# Tuning an antibody Fv against adenosylmethionine decarboxylase

The target is adenosylmethionine decarboxylase from Bacteroidota.

Target sequence: MQVISFTSALNPAPQSKVSFTEITRKGLHILSNFESDSADLLKQFESFKEFVDEQVAKLQLCKVGEAYHNFEGGGYTAVVCLAESHLSIHTWPDINYATFDVYLSNHSKDNSPKAEALYSAVLRYFNARVLYENLVDR

Starting Fv, with VH and VL each numbered sequentially: VH: QVQLVQSGAEVKKPGSSVKVSCKASGYTSDFYADHWVRQAPGQGLEWIGVIVPLLGLDAYNQKFKGRATITADKSTSTAYMELSSLRSEDTAVYYCAREDLSGEPGEKIQYVWGQGTLVTVSS VL: QIQLTQSPSSLSASVGDRVTITCSASSSVDFMYWYQQKPGKAPKAWIYKDTILLSGVPSRFSGSGSGTDYTLTISSLQPEDFATYYCQQKKGRVRTFGGGTKVEIK

All structures and outcomes here are computed rather than measured, so every verdict on binding is a prediction.

## 1. VH P105→I

VH P105, in CDR-H3, rests against target F71. What does isoleucine do here?

Result: By the model, the mutant is about as likely to bind, so the start remains the baseline. I105 finds no lasting partner, suggesting that proline's contact matters little.

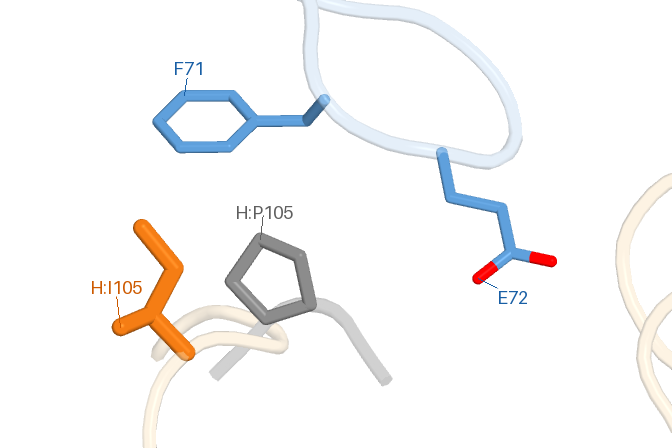
VH P105→I, with the old side chain in gray, the new one in orange and target F71 and E72 in blue. Each close-up shows one of several predicted models, with close polar atoms joined by dashes; the text follows the consensus of the predictions, so the two can differ.

## 2. VL G92→N

VL G92, in CDR-L3, only grazes target D37 and N96. What happens when it gains a side chain?

Result: The model rates binding more likely, and this becomes the baseline. N92 settles against target D37, probably filling space that glycine leaves empty.

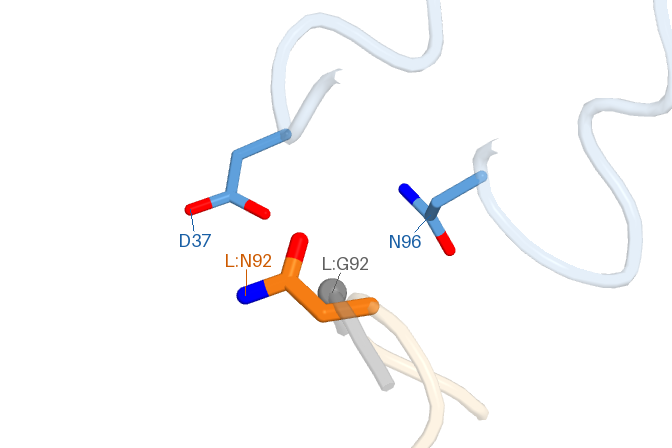
VL G92→N beside target D37 and N96.

## 3. VH P105→G

In this baseline, VH P105 has no stable target contact. Does trading its rigid ring for flexible glycine matter?

Result: Predicted binding is essentially unchanged, and the baseline stays. G105 also lacks a partner, so the position seems tolerant.

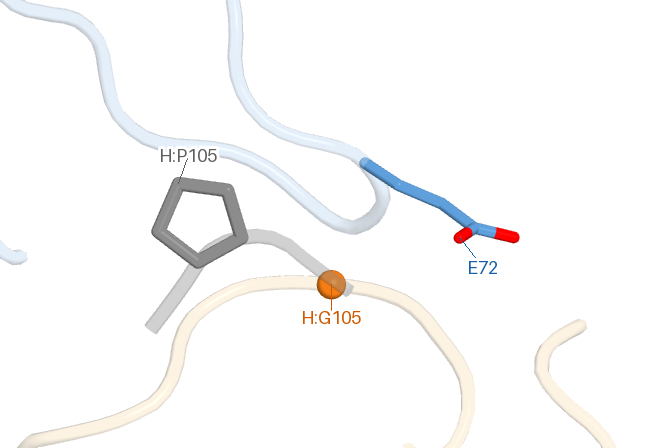
VH P105→G near target E72, with the old binder overlaid on the new pose.

## 4. VL D30→S + F31→Y + N92→S

In CDR-L1, VL D30 touches target A39 and makes a backbone hydrogen bond to target K43, while VL F31 lies against target K43, G73, P93 and D94. VL N92 meets target D37. How do three hydroxyl-bearing replacements fare?

Result: The mutant is far less likely to bind, by the model, and is dropped. It cannot be placed reliably on the target, so contacts cannot show which change is responsible.

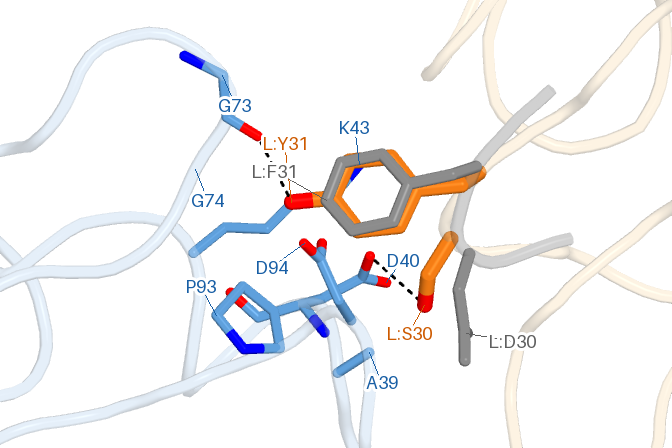
VL D30→S + F31→Y with target A39, K43, G73, P93 and D94.

## 5. VH D30→T + VH K108→P + VL F31→Y

Neither VH residue holds a target contact, whereas VL F31 sits against target K43, G73, P93 and D94. What does this combination do?

Result: Binding is predicted to be more likely, and all three changes enter the baseline. VL Y31 keeps the ring's contacts and adds a hydrogen bond to the backbone of target G73, while the VH positions stay unengaged. That bond is a plausible cause, but no change is isolated.

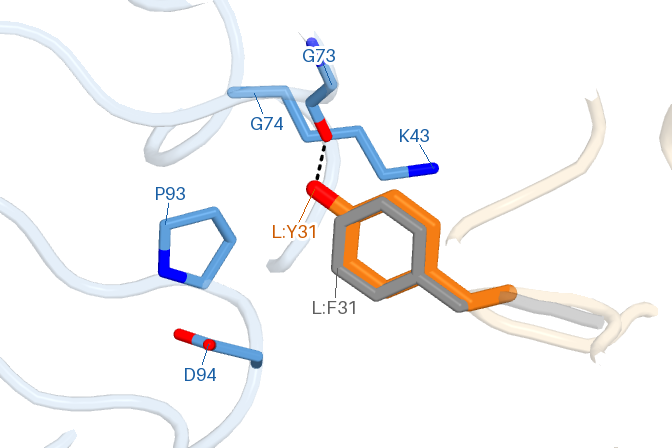
VL F31→Y among target K43, G73, P93 and D94.

## 6. VL Y31→I

VL Y31 spans the target's helix residue K43 and loop residues G73, P93 and D94. Can a branched aliphatic side chain serve here?

Result: The model finds this mutant far less likely to bind, so tyrosine stays. I31 reaches only target D94, apparently lacking the ring's breadth, and the hydrogen bond disappears.

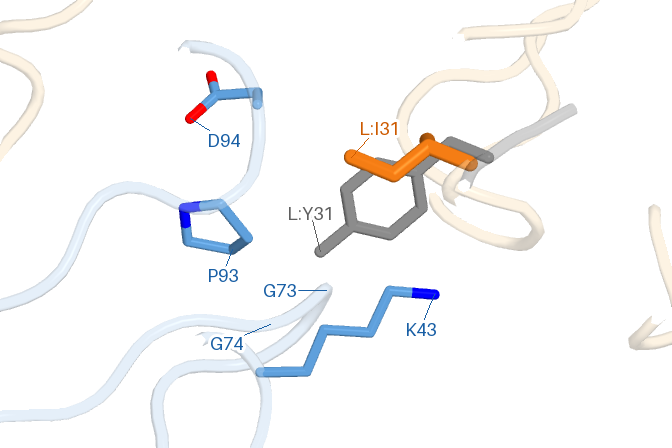
VL Y31→I among target K43, G73, P93 and D94.

## 7. VH L101→H

VH L101, in CDR-H3, leans on target I95. How does a polar ring compare?

Result: Binding is about equally likely in the model, and leucine stays. H101 still meets target I95, which may be enough. Elsewhere, target D94 loses both its salt bridge with VL K49 and its close approach to the like-charged VH E99.

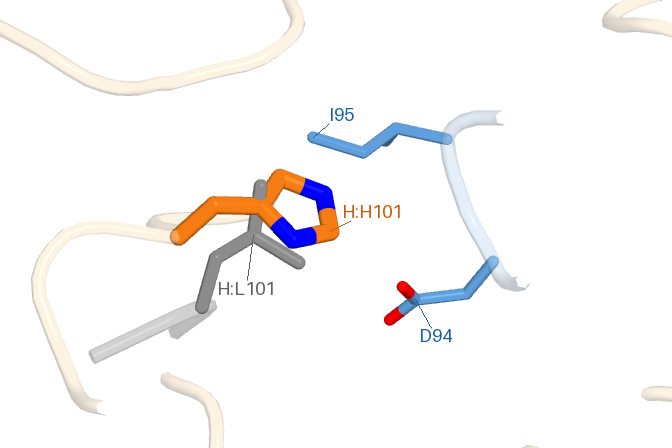
VH L101→H beside target D94 and I95.

## 8. VL Y31→F + I52→L + N92→G

VL Y31 hydrogen-bonds to target G73, VL I52 in CDR-L2 touches target E72, and VL N92 meets target D37. What follows from changing all three?

Result: The mutant is less likely to bind, by the model, and the baseline holds. L52 adds contact with target G73, but F31 loses that residue and G92 only brushes target D37. These losses probably outweigh the gain, though their shares cannot be separated.

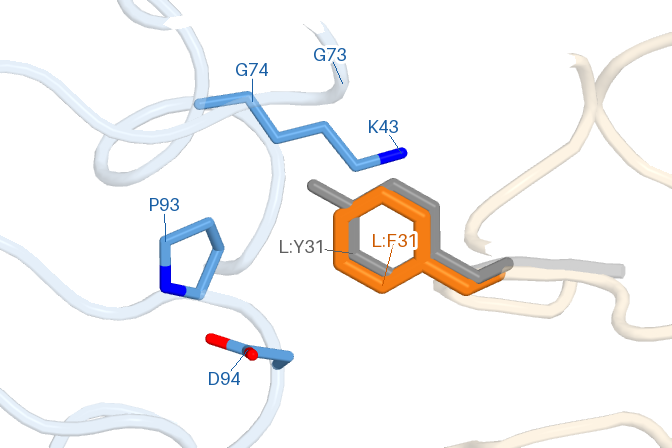
VL Y31→F among target K43, G73, P93 and D94.

## 9. VH L101→E

VH L101 makes a hydrophobic contact with target I95. What if it becomes an acid?

Result: The predicted likelihood of binding falls, and leucine is kept. E101 gives up that contact and sits near target D94, where the two negative charges probably repel.

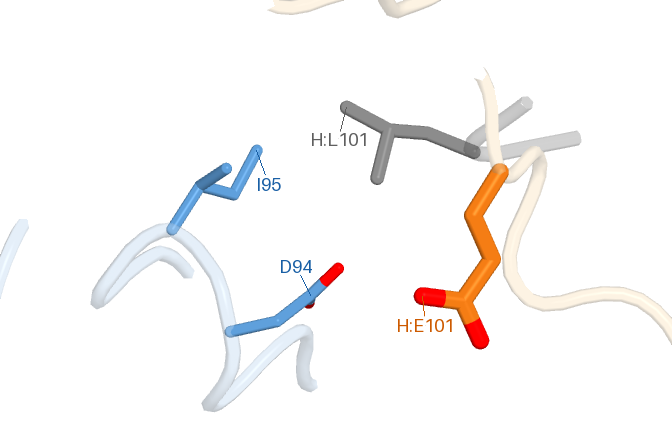
VH L101→E beside target D94 and I95.

## 10. VL Y31→K

VL Y31 covers target K43, G73, P93 and the acidic D94. Does a positive charge suit this spot?

Result: Binding becomes far less likely, by the model, and tyrosine remains. K31 holds no stable contact, the pose shifts, and VL D30 lets go of target A39 and K43. The ring appears to anchor this region.

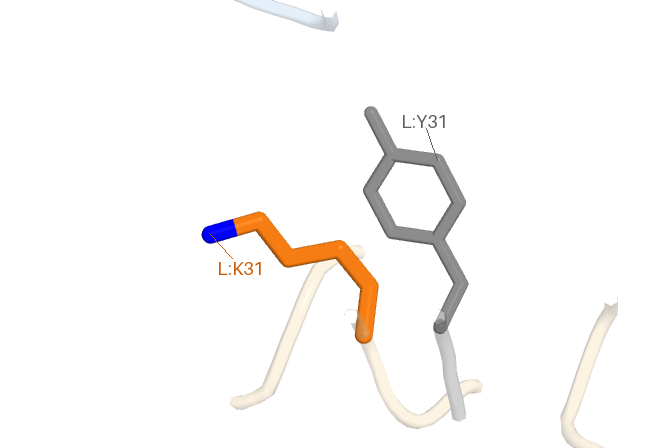
VL Y31→K, with the old binder overlaid on the new pose.

## 11. VH L57→I

VH L57, in CDR-H2, lightly brushes target E35 and L131. Does moving its branch point matter?

Result: The model sees little difference, so the baseline stands. I57 just skims target L131, as might be expected at the interface's edge.

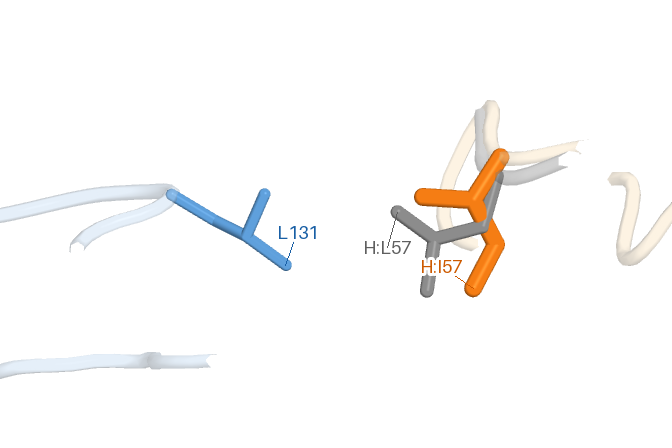
VH L57→I near target L131, with the old binder overlaid on the new pose.

## 12. VH L55→F + VH L57→Y + VL R93→Y

VH L55 rests on target Y97, and VH L57 grazes target E35 and L131. VL R93, in CDR-L3, forms a salt bridge with target E35 and lies against target I95, hydrogen-bonding to its backbone. How do three aromatics compare?

Result: By the model, this mutant is far less likely to bind, and it is set aside. VH F55 keeps its partner and VH Y57 remains marginal. VL Y93 touches target N96 and hydrogen-bonds to target E35, but loses the salt bridge and both links to target I95. Losing arginine may be the main cost, though it is not tested alone.

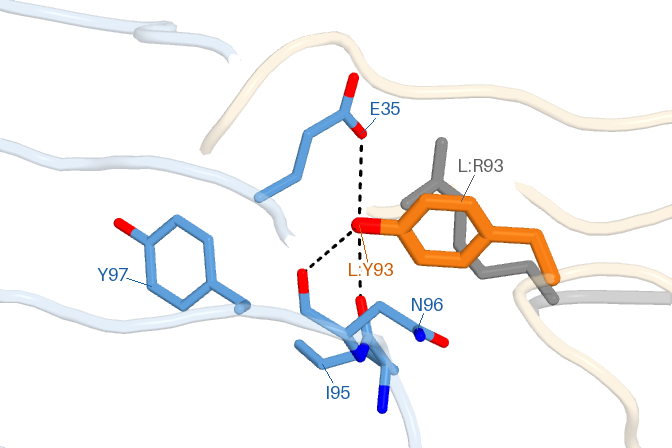
VL R93→Y with target E35, I95, N96 and Y97.

## 13. VL K49→Q

VL K49, in CDR-L2, lies along target G73 and D94, forming a salt bridge with the latter. Can a neutral amide stand in?

Result: The modelled chance of binding drops sharply, so lysine stays. Q49 offers only a hydrogen bond to target D94. Losing charge and packing together probably explains the drop.

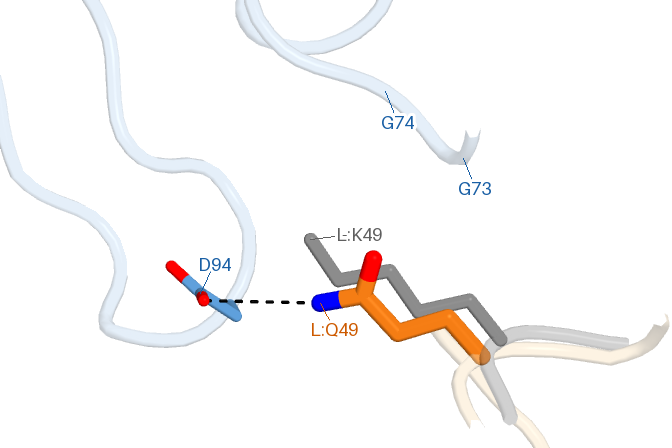
VL K49→Q with target G73, G74 and D94.

## 14. VH E99→K

VH E99, in CDR-H3, sits near another acid, target D94. What does reversing its charge do?

Result: The mutant is about as likely to bind, by the model, and is not adopted. K99 forms a salt bridge with target D94, but VL K49 loses its own, so the exchange may cancel out.

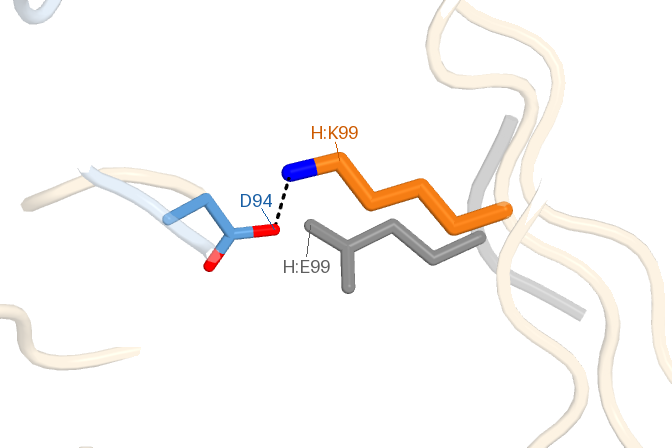
VH E99→K beside target D94.

## 15. VL N92→E

VL N92 rests against target D37, in a loop. How does a longer, charged side chain fare?

Result: The model judges binding far less likely, and asparagine is retained. E92 still touches target D37, but pressing two acids together probably causes repulsion.

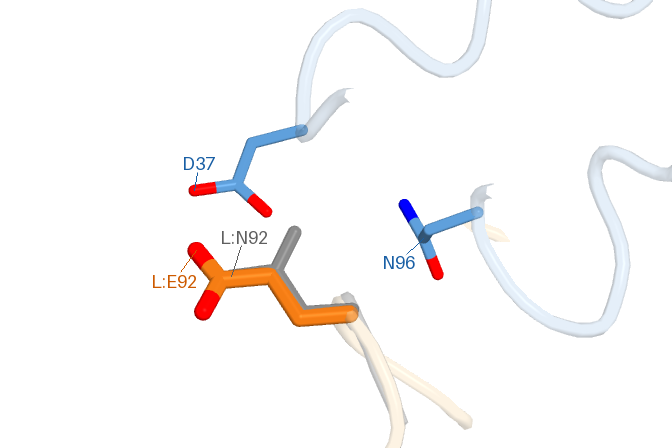
VL N92→E beside target D37 and N96.

## 16. VH G103→R

VH G103, in CDR-H3, has no lasting target contact. What happens with a long, basic side chain?

Result: This mutant is more likely to bind, by the model, and becomes the baseline. R103 lies against target F71 and W92 and hydrogen-bonds to the backbone of target T91, while VH V52 gains contact with target I95. Arginine's reach and flat, hydrogen-donating tip probably suit these aromatic-bearing strands.

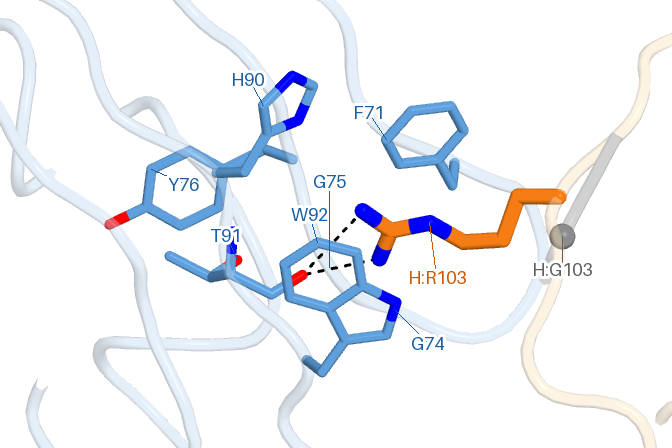
VH G103→R with target F71, Y76, H90, T91 and W92.

## What this target wants

The best design carries VH D30→T + G103→R + K108→P and VL F31→Y + G92→N. By the model, it is far more likely to bind than the start, and its interface is predicted with confidence.

Final sequence: VH: QVQLVQSGAEVKKPGSSVKVSCKASGYTSTFYADHWVRQAPGQGLEWIGVIVPLLGLDAYNQKFKGRATITADKSTSTAYMELSSLRSEDTAVYYCAREDLSREPGEPIQYVWGQGTLVTVSS VL: QIQLTQSPSSLSASVGDRVTITCSASSSVDYMYWYQQKPGKAPKAWIYKDTILLSGVPSRFSGSGSGTDYTLTISSLQPEDFATYYCQQKKNRVRTFGGGTKVEIK

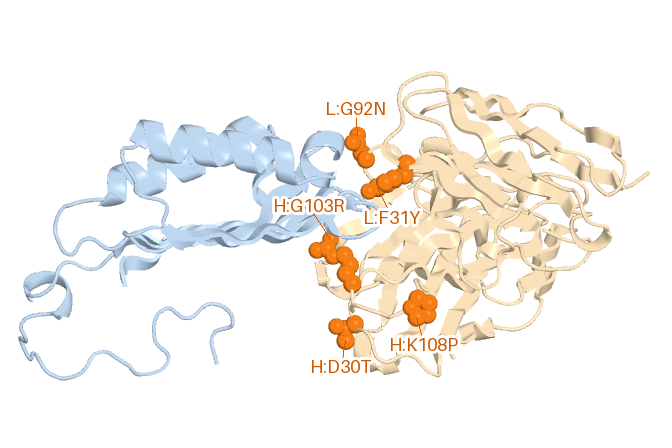
The final complex, with the target pale blue, the binder pale orange and side chains that differ from the start as orange spheres.

The predictions favor a binder that surrounds the target's P93–I95 loop. In VL, they favor an aromatic ring at 31, probably best as tyrosine, lysine at 49 facing target D94, and neutral asparagine at 92 against target D37. Arginine at VL 93, paired with target E35, also looks valuable, though that evidence comes from a combined mutant.

In VH, they favor arginine at 103 against target F71 and W92, and a residue at 101 that can rest on target I95, such as leucine or histidine. VH 57, 99 and 105 tolerate the single changes tried.

The predictions argue against adding acids at VL 92 or VH 101, beside target aspartates, against removing the ring at VL 31, and against trading the lysine at VL 49 for a neutral amide.